The target is a DUF4258 domain-containing protein from Gemmataceae.

Target sequence: MAQFLWIDWNQAKLAMHHLSTDEVEFAWEHRRDVAEWDEPEPGVESYGRVPNGRWVKIIWRHNGLGDEDLVFVITAYHVPVPPGRINH

Starting nanobody, numbered sequentially along the chain: QVQLQESGGGLVQAGGSLRLSCAASGSSISGYLVGWYRQAPGKEREFVAAISSAGTTNYADSVKGRFTISRDNAKNTVYLQMNSLKPEDTAVYYCAVYGEETGLLKYWGQGTQVTVSS

Predicted complex (target, then binder):
Amino acid sequence: MAQFLWIDWNQAKLAMHHLSTDEVEFAWEHRRDVAEWDEPEPGVESYGRVPNGRWVKIIWRHNGLGDEDLVFVITAYHVPVPPGRINH
Amino acid sequence: QVQLQESGGGLVQAGGSLRLSCAASGSSISGYLVGWYRQAPGKEREFVAAISSAGTTNYADSVKGRFTISRDNAKNTVYLQMNSLKPEDTAVYYCAVYGEETGLLKYWGQGTQVTVSS
């Protein structure tokens, strides 16, 4: 199980988009990663479904200590469909 | 321009307690996410606990129920109360300051050694 770092700032971001941390964790655990970048700050763009089946886009990063690091969600929001085919 | 100094480490028998302090100087850390990491010999650093500016806490599963993170913004200091210590808690403990809106590390401390004997 991934360990998430939830703080007031990123929880407020989710609330603005009508998502709970539980919904985002679920979508993240079942995600497909679409893009990854290092600059200006590291990030990963992923898509997953929340339990009710809606797609969410998740922008997140590791906290900089490697693959066993915390997951820091920068933002997430509902999307109609993810771009292209995520996994075939 | 923040400098972090950990203190409170030492040798303790299993089942004992220690309280670590992370005192900051140079600038206030009251608006930042502050955390503790530890590194045992031959292992990578691992997350222990974090506290946001608003007081929201996060703990690694291995320390939940035993460790408590807190902050005293008037003293520009963050604490880690470690109870029911086990030999596997032996490590150098580092405090770290993160940007709350990025989650990215800004400053590390120098570290304090905690040794738990059986």

All structures and binding effects described here are computed, and none has been measured.

## Round 1: Ala54Arg

The binder's Ala54, in CDR2, hydrogen-bonds through its backbone to the target's Asp8. Predicted affinity with Ala54Arg is compromised, and the starting design remains the parent sequence. No reliable binding pose emerges. Arginine could in principle pair with aspartate, but its bulk may not fit here.

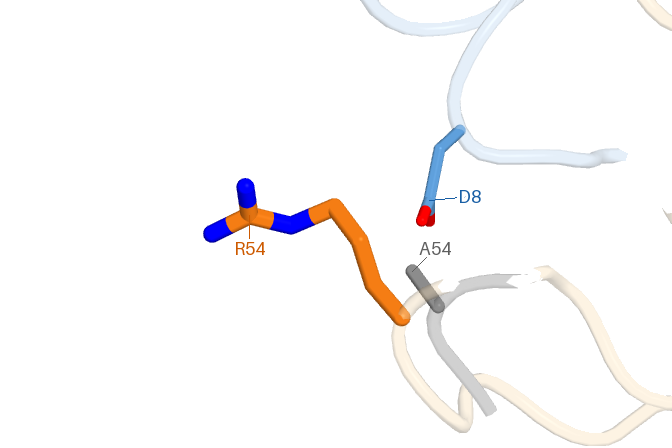
Ala54Arg beside Asp8, with the old side chain gray, the new one orange and target residues blue. Here and below, any dashes link polar atoms that lie close in one sampled model; the text counts only contacts that most of the models share.

## Round 2: Ser52Asp + Glu101Asp

Ser52 in CDR2 rests against target Ile7 and hydrogen-bonds to Asp8, while Glu101 in CDR3 lies on target Trp9. Bearing both substitutions, the binder is predicted to bind more strongly, and it becomes the parent sequence.

Asp52 keeps the Ile7 contact and bonds to the backbone of Asp8, whose NH would suit a carboxylate. Asp101 stays on Trp9. Binder Tyr98 gains target Leu5, while binder Glu100 loses Ile7. Neither substitution can be credited alone.

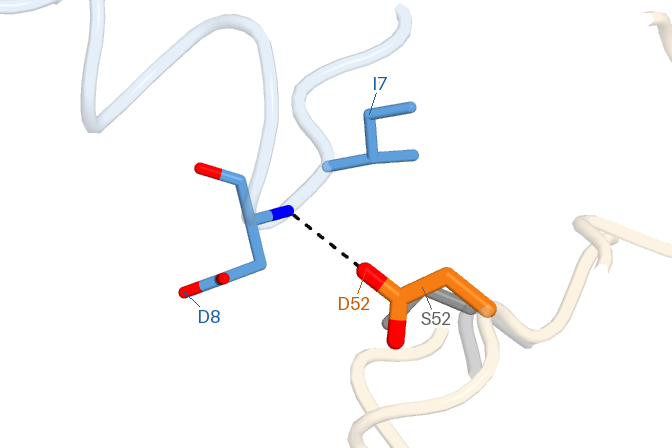
Ser52Asp with target Ile7 and Asp8.

## Round 3: Leu104Lys

Leu104 in CDR3 packs against target Glu41 and Pro42. With lysine, the modelled hold on the target is looser, so leucine stays. Lys104 only grazes those residues, and binder Tyr98 loses Leu5. In this version of the loop, lysine apparently gives up packing without gaining a charge pair.

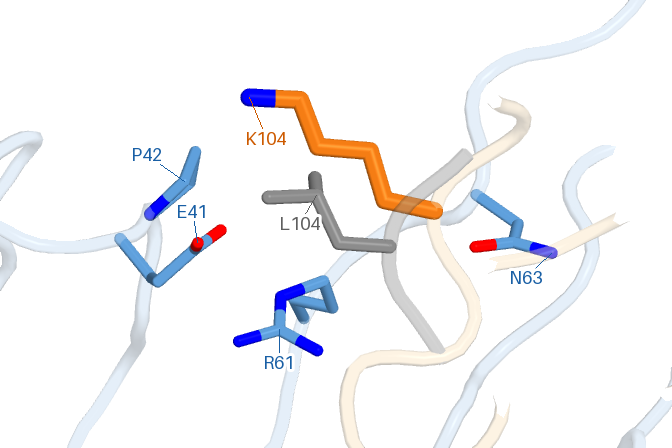
Leu104Lys with target Glu41, Pro42, Arg61 and Asn63.

## Round 4: Leu104Tyr

The same leucine, over target Glu41 and Pro42, now becomes tyrosine. The calculation suggests essentially unchanged binding, and the parent sequence stands. Tyr104 covers both residues, and binder Leu105 picks up target Asn63. The ring seems to replace leucine's packing without adding much.

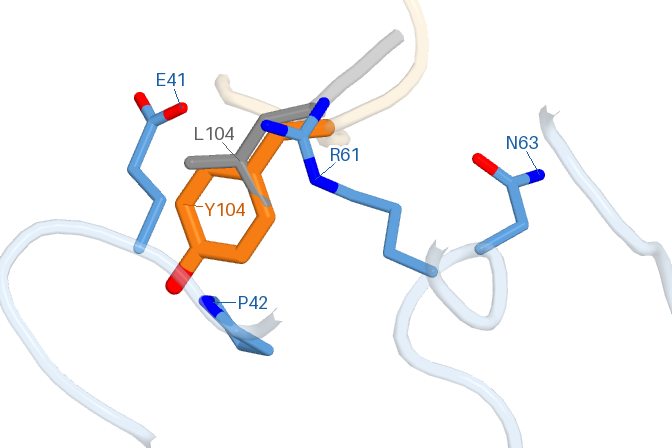
Leu104Tyr with target Glu41, Pro42, Arg61 and Asn63.

## Round 5: Asn58Ser

Asn58 in CDR2 packs against target Leu5 and hydrogen-bonds to the backbone of Trp6. Predicted affinity with serine is severely compromised, and the substitution is dropped. The complex cannot be modelled with confidence. Serine may be too short to make both contacts.

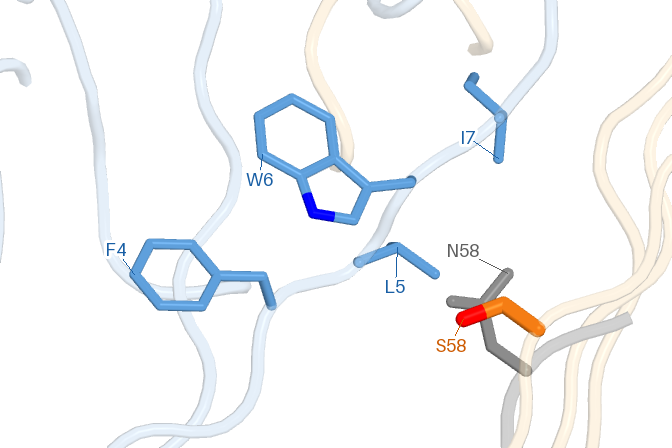
Asn58Ser beside target residues Phe4 to Ile7.

## Round 6: Leu105Ser

Leu105 in CDR3 lies against target Leu65. Bearing Leu105Ser, the binder is expected to bind far less strongly, so leucine is retained. No dependable pose is found. A small polar side chain probably leaves the hydrophobic Leu65 poorly covered.

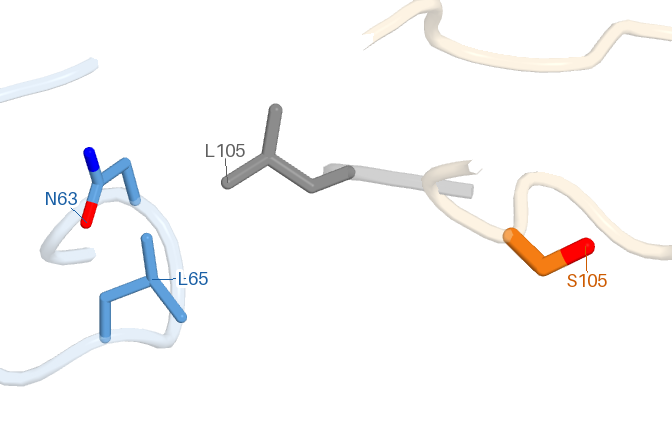
Leu105Ser overlaid on the parent sequence's pose, with target Asn63 and Leu65.

## Round 7: Ala54Arg + Tyr98Asn

In the parent sequence, Ala54 touches target Asp8, and Tyr98 in CDR3 touches target Leu5. The pair loosens the predicted hold and is discarded. Its placement on the target is uncertain. Ala54Arg did much the same alone, so this says little about Tyr98Asn.

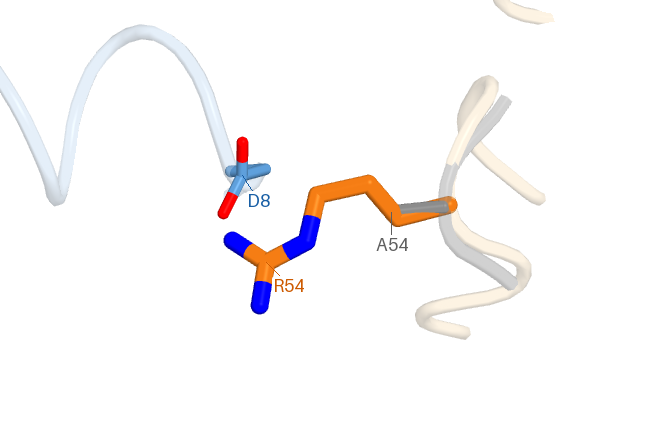
Ala54Arg overlaid on the parent sequence's pose, with target Asp8.

## Round 8: Asn58Phe

Phenylalanine replaces the asparagine that contacts target Leu5 and the Trp6 backbone. Modelling suggests much poorer binding, and Asn58 stays. There is no trustworthy pose to inspect. A ring might suit Leu5, but it is bulky and cannot supply the hydrogen bond.

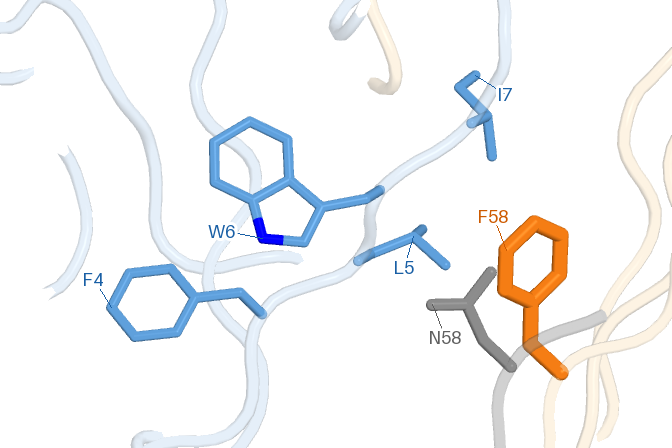
Asn58Phe beside target residues Phe4 to Ile7.

## Round 9: Gly99Glu + Asp101Glu + Leu104Lys

All three positions lie in CDR3. Gly99 has no steady target contact, Asp101 rests on target Trp9, and Leu104 on target Glu41 and Pro42. Predicted affinity is greatly improved, making this the new parent sequence.

Lys104 packs against Glu41 and forms a salt bridge with it. The restored Glu101 stays on Trp9, and Glu99 finds no steady partner. Binder Glu100 regains Ile7, while binder Tyr37, Tyr98 and Trp108 lose contacts with target Asn63, Leu5 and Leu65, respectively. Since Leu104Lys alone was unfavorable, the accompanying substitutions may position the loop so that lysine can pair, although their separate contributions are unknown.

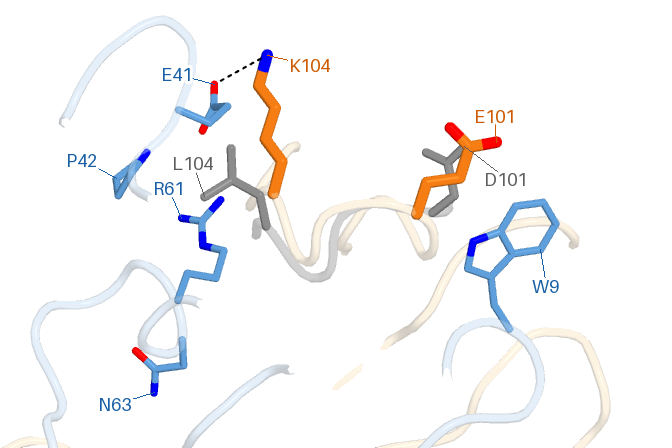
Leu104Lys and Asp101Glu with target Trp9, Glu41, Pro42, Arg61 and Asn63.

## Round 10: Asp52Gly + Asn58Arg

Asp52 touches target Ile7 and Asn58 target Leu5, and they bond to the backbones of Asp8 and Trp6, respectively. Bearing both substitutions, the binder is predicted to bind much more weakly, and neither is kept. The model settles on no clear pose. Removing both side-chain anchors to this stretch of backbone is a plausible cause.

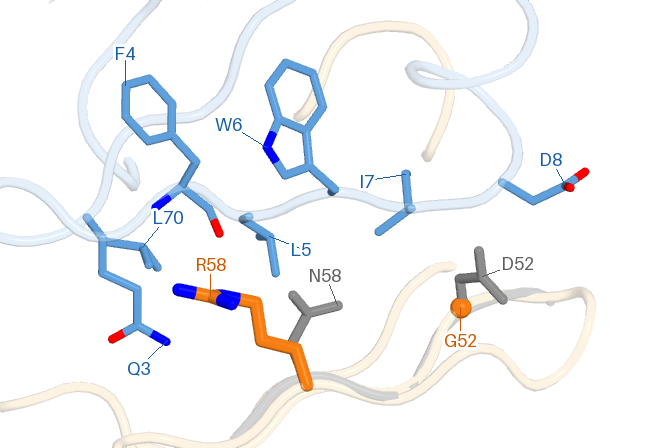
Asn58Arg and Asp52Gly overlaid on the parent sequence's pose, with target Gln3 to Asp8 and Leu70.

## Round 11: Leu33Phe + Tyr59Phe + Gly103Leu

Leu33 in CDR1 packs against target Ile7, and the backbone of Tyr59 in CDR2 bonds to target Gln3. Gly103 in CDR3 skims target Arg61, Asn63 and Phe72. The computed hold becomes far looser, so the parent sequence is unchanged.

Phe33 touches Leu5 and Ile7, Phe59 keeps its bond, and Leu103 contacts Phe72 and bonds through its backbone to Arg61. Framework Phe47 also reaches Leu5. These added contacts do not explain the loss.

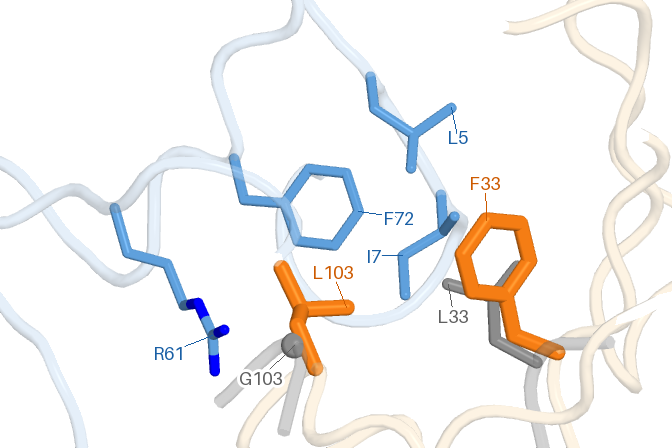
Gly103Leu and Leu33Phe with target Leu5, Ile7, Arg61 and Phe72.

## Round 12: Thr56Val

Thr56 in CDR2 now only brushes target Trp6, Ile7, Asp8 and Gln11. The calculation suggests about equal binding with valine, so threonine stays. Val56 packs against Asp8. The two side chains share a branched shape, which implies that the hydroxyl matters little here.

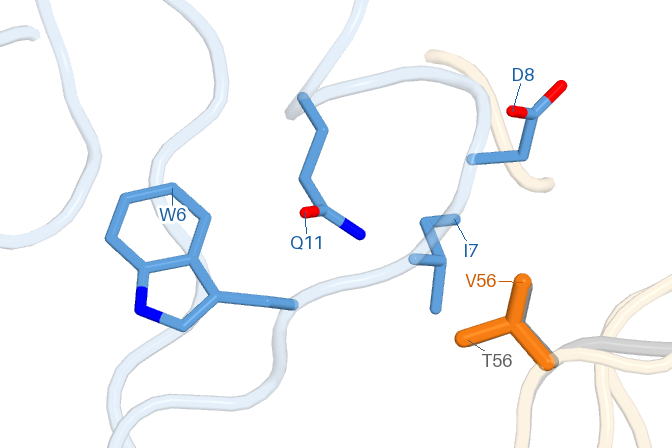
Thr56Val with target Trp6, Ile7, Asp8 and Gln11.

## Round 13: Asn58Phe

This substitution recurs in the current parent sequence, where Asn58 still contacts target Leu5 and the Trp6 backbone. Predicted affinity is severely compromised, and asparagine is retained. Again no reliable pose appears, so the revised CDR3 does not seem to compensate.

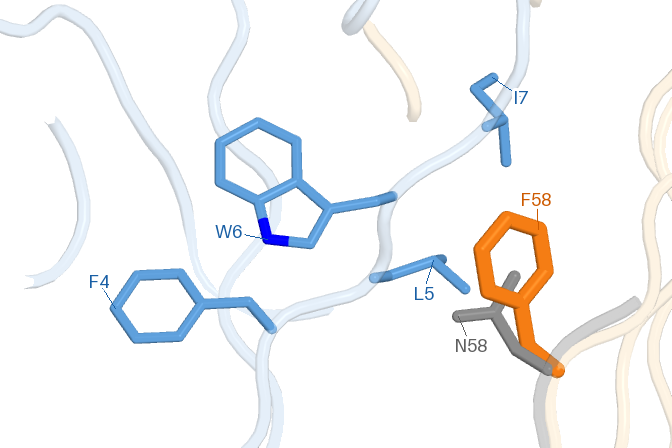
Asn58Phe overlaid on the parent sequence's pose, with target Phe4 to Ile7.

## Round 14: Tyr98Asn

The binder's Tyr98 now makes only glancing contact with target Asn63 and Leu65. Bearing Tyr98Asn, the binder is expected to bind more strongly, and it becomes the parent sequence.

Asn98 itself hardly touches Asn63, but framework Tyr37 recovers its hydrogen bond to that residue, and framework Trp108 packs against Leu65 again. Removing the ring may let this target loop settle against the framework.

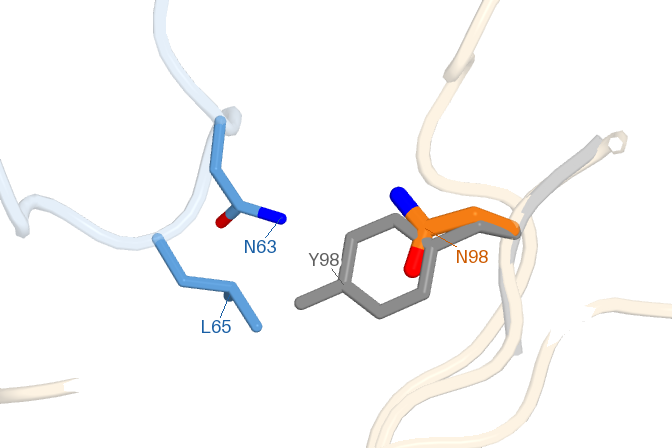
Tyr98Asn with target Asn63 and Leu65.

## Round 15: Thr56Ala

Alanine replaces the binder threonine that lightly touches target Trp6, Ile7, Asp8 and Gln11. The modelled hold is looser, so Thr56 remains. Ala56 makes no steady contact. Since valine was tolerated, a little bulk appears useful here.

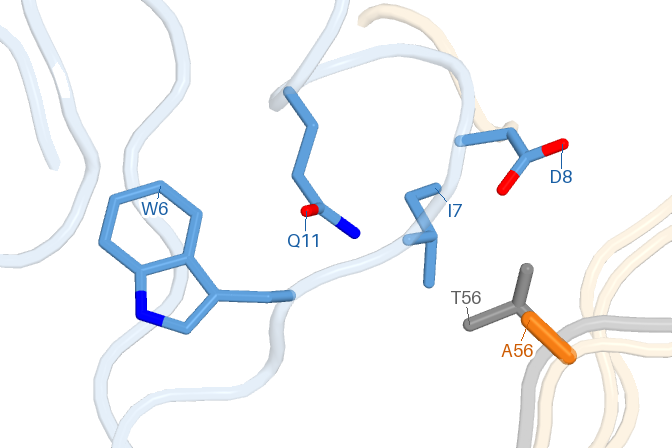
Thr56Ala with target Trp6, Ile7, Asp8 and Gln11.

## Round 16: Asn98Glu

The binder's Asn98 just grazes target Asn63. Modelling suggests far poorer binding with glutamate, which is not adopted. No convincing pose results. Because both tyrosine and asparagine allow one, burying a negative charge is a likelier problem than size.

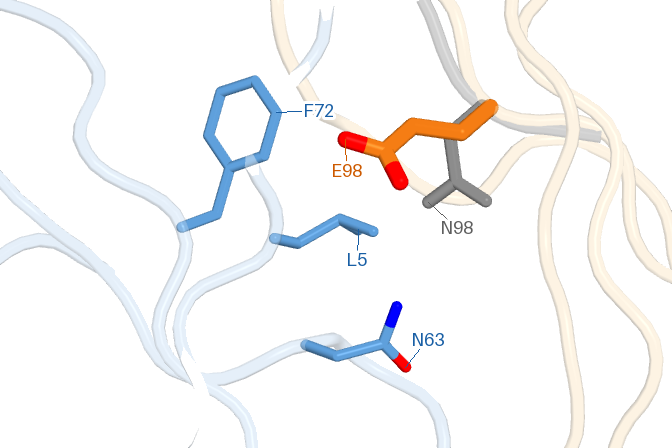
Asn98Glu overlaid on the parent sequence's pose, with target Leu5, Asn63 and Phe72.

## Round 17: Asn58Asp

Aspartate closely matches the shape of binder Asn58, which contacts target Leu5 and the Trp6 backbone. Predicted affinity drops sharply, and the parent sequence stands. The binder has no well-defined placement. Aspartate adds charge and cannot donate a side-chain hydrogen bond, suggesting that the amide itself matters.

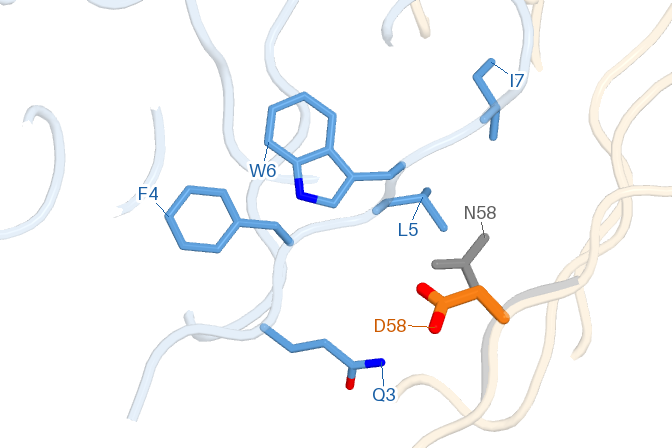
Asn58Asp overlaid on the parent sequence's pose, with target Gln3 to Ile7.

## Round 18: Asn98Gln + Gly103Arg

Asn98 lightly touches target Asn63, as Gly103 does target Arg61 and Phe72. Bearing both substitutions, the binder is predicted to bind far less strongly, and both are dropped. The pose is unresolved. Arg103 might crowd or repel Arg61, but Gln98 could also contribute.

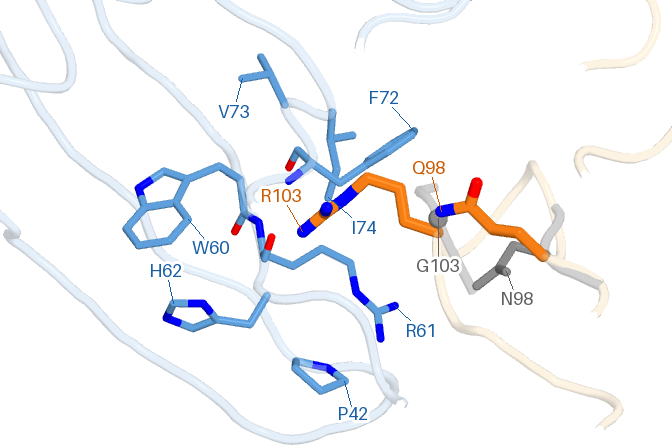
Gly103Arg and Asn98Gln overlaid on the parent sequence's pose, with target residues including Arg61 and Phe72.

## Round 19: Leu33Met + Ala54Thr + Gly103Thr

Leu33 packs against target Leu5 and Ile7, Ala54 meets target Asp8, and Gly103 skims target Arg61 and Phe72. The computed hold is much looser, and the parent sequence is kept. No credible pose is obtained. Enlarging two small residues may cause crowding, though no single substitution can be blamed.

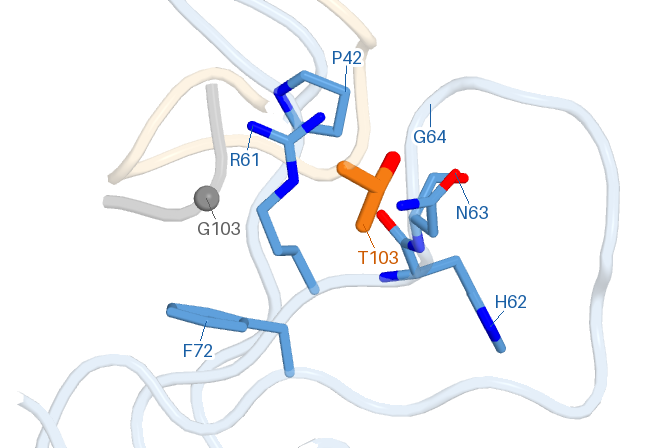
Gly103Thr overlaid on the parent sequence's pose, with target residues including Arg61, Asn63 and Phe72.

## What the predictions favor

The best design comes from round 14 and carries Ser52Asp + Tyr98Asn + Gly99Glu + Leu104Lys. It is confidently modelled and predicted to bind far better than the start.

Final sequence: QVQLQESGGGLVQAGGSLRLSCAASGSSISGYLVGWYRQAPGKEREFVAAIDSAGTTNYADSVKGRFTISRDNAKNTVYLQMNSLKPEDTAVYYCAVNEEETGKLKYWGQGTQVTVSS

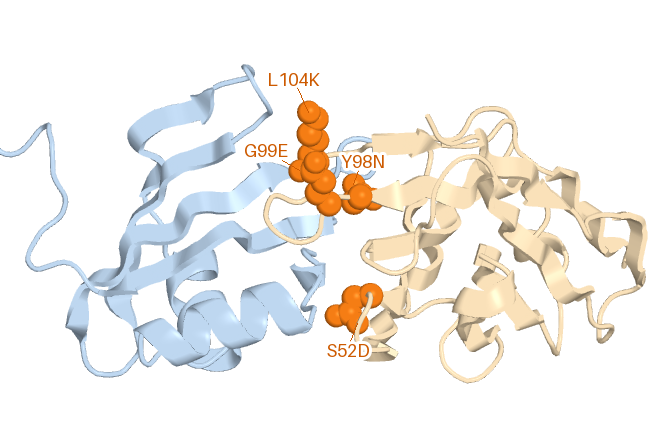
The final complex, with the target pale blue, the binder pale orange and side chains that differ from the start as orange spheres.

Along the target's Gln3 to Trp9 stretch, the predictions favor short polar side chains that bond to backbone: binder Asn58 above all, and probably Asp52. Binder Leu33 and Phe47 provide hydrophobic cover, Glu100 and Glu101 rest on Ile7 and Trp9, and position 56 prefers threonine or valine to alanine.

Around target Asn63 and Leu65, they favor hydrophobic Leu105 and a small, neutral Asn98, with framework Tyr37, Arg45 and Trp108 in contact. Opposite target Glu41, Lys104 is favored only in the company of Glu99 and Glu101.

The substitutions to avoid are any that replace Asn58, along with serine at 105, glutamate at 98 and arginine at 54. Gly103 and Leu33 also seem best left alone, though they were only ever changed in combinations.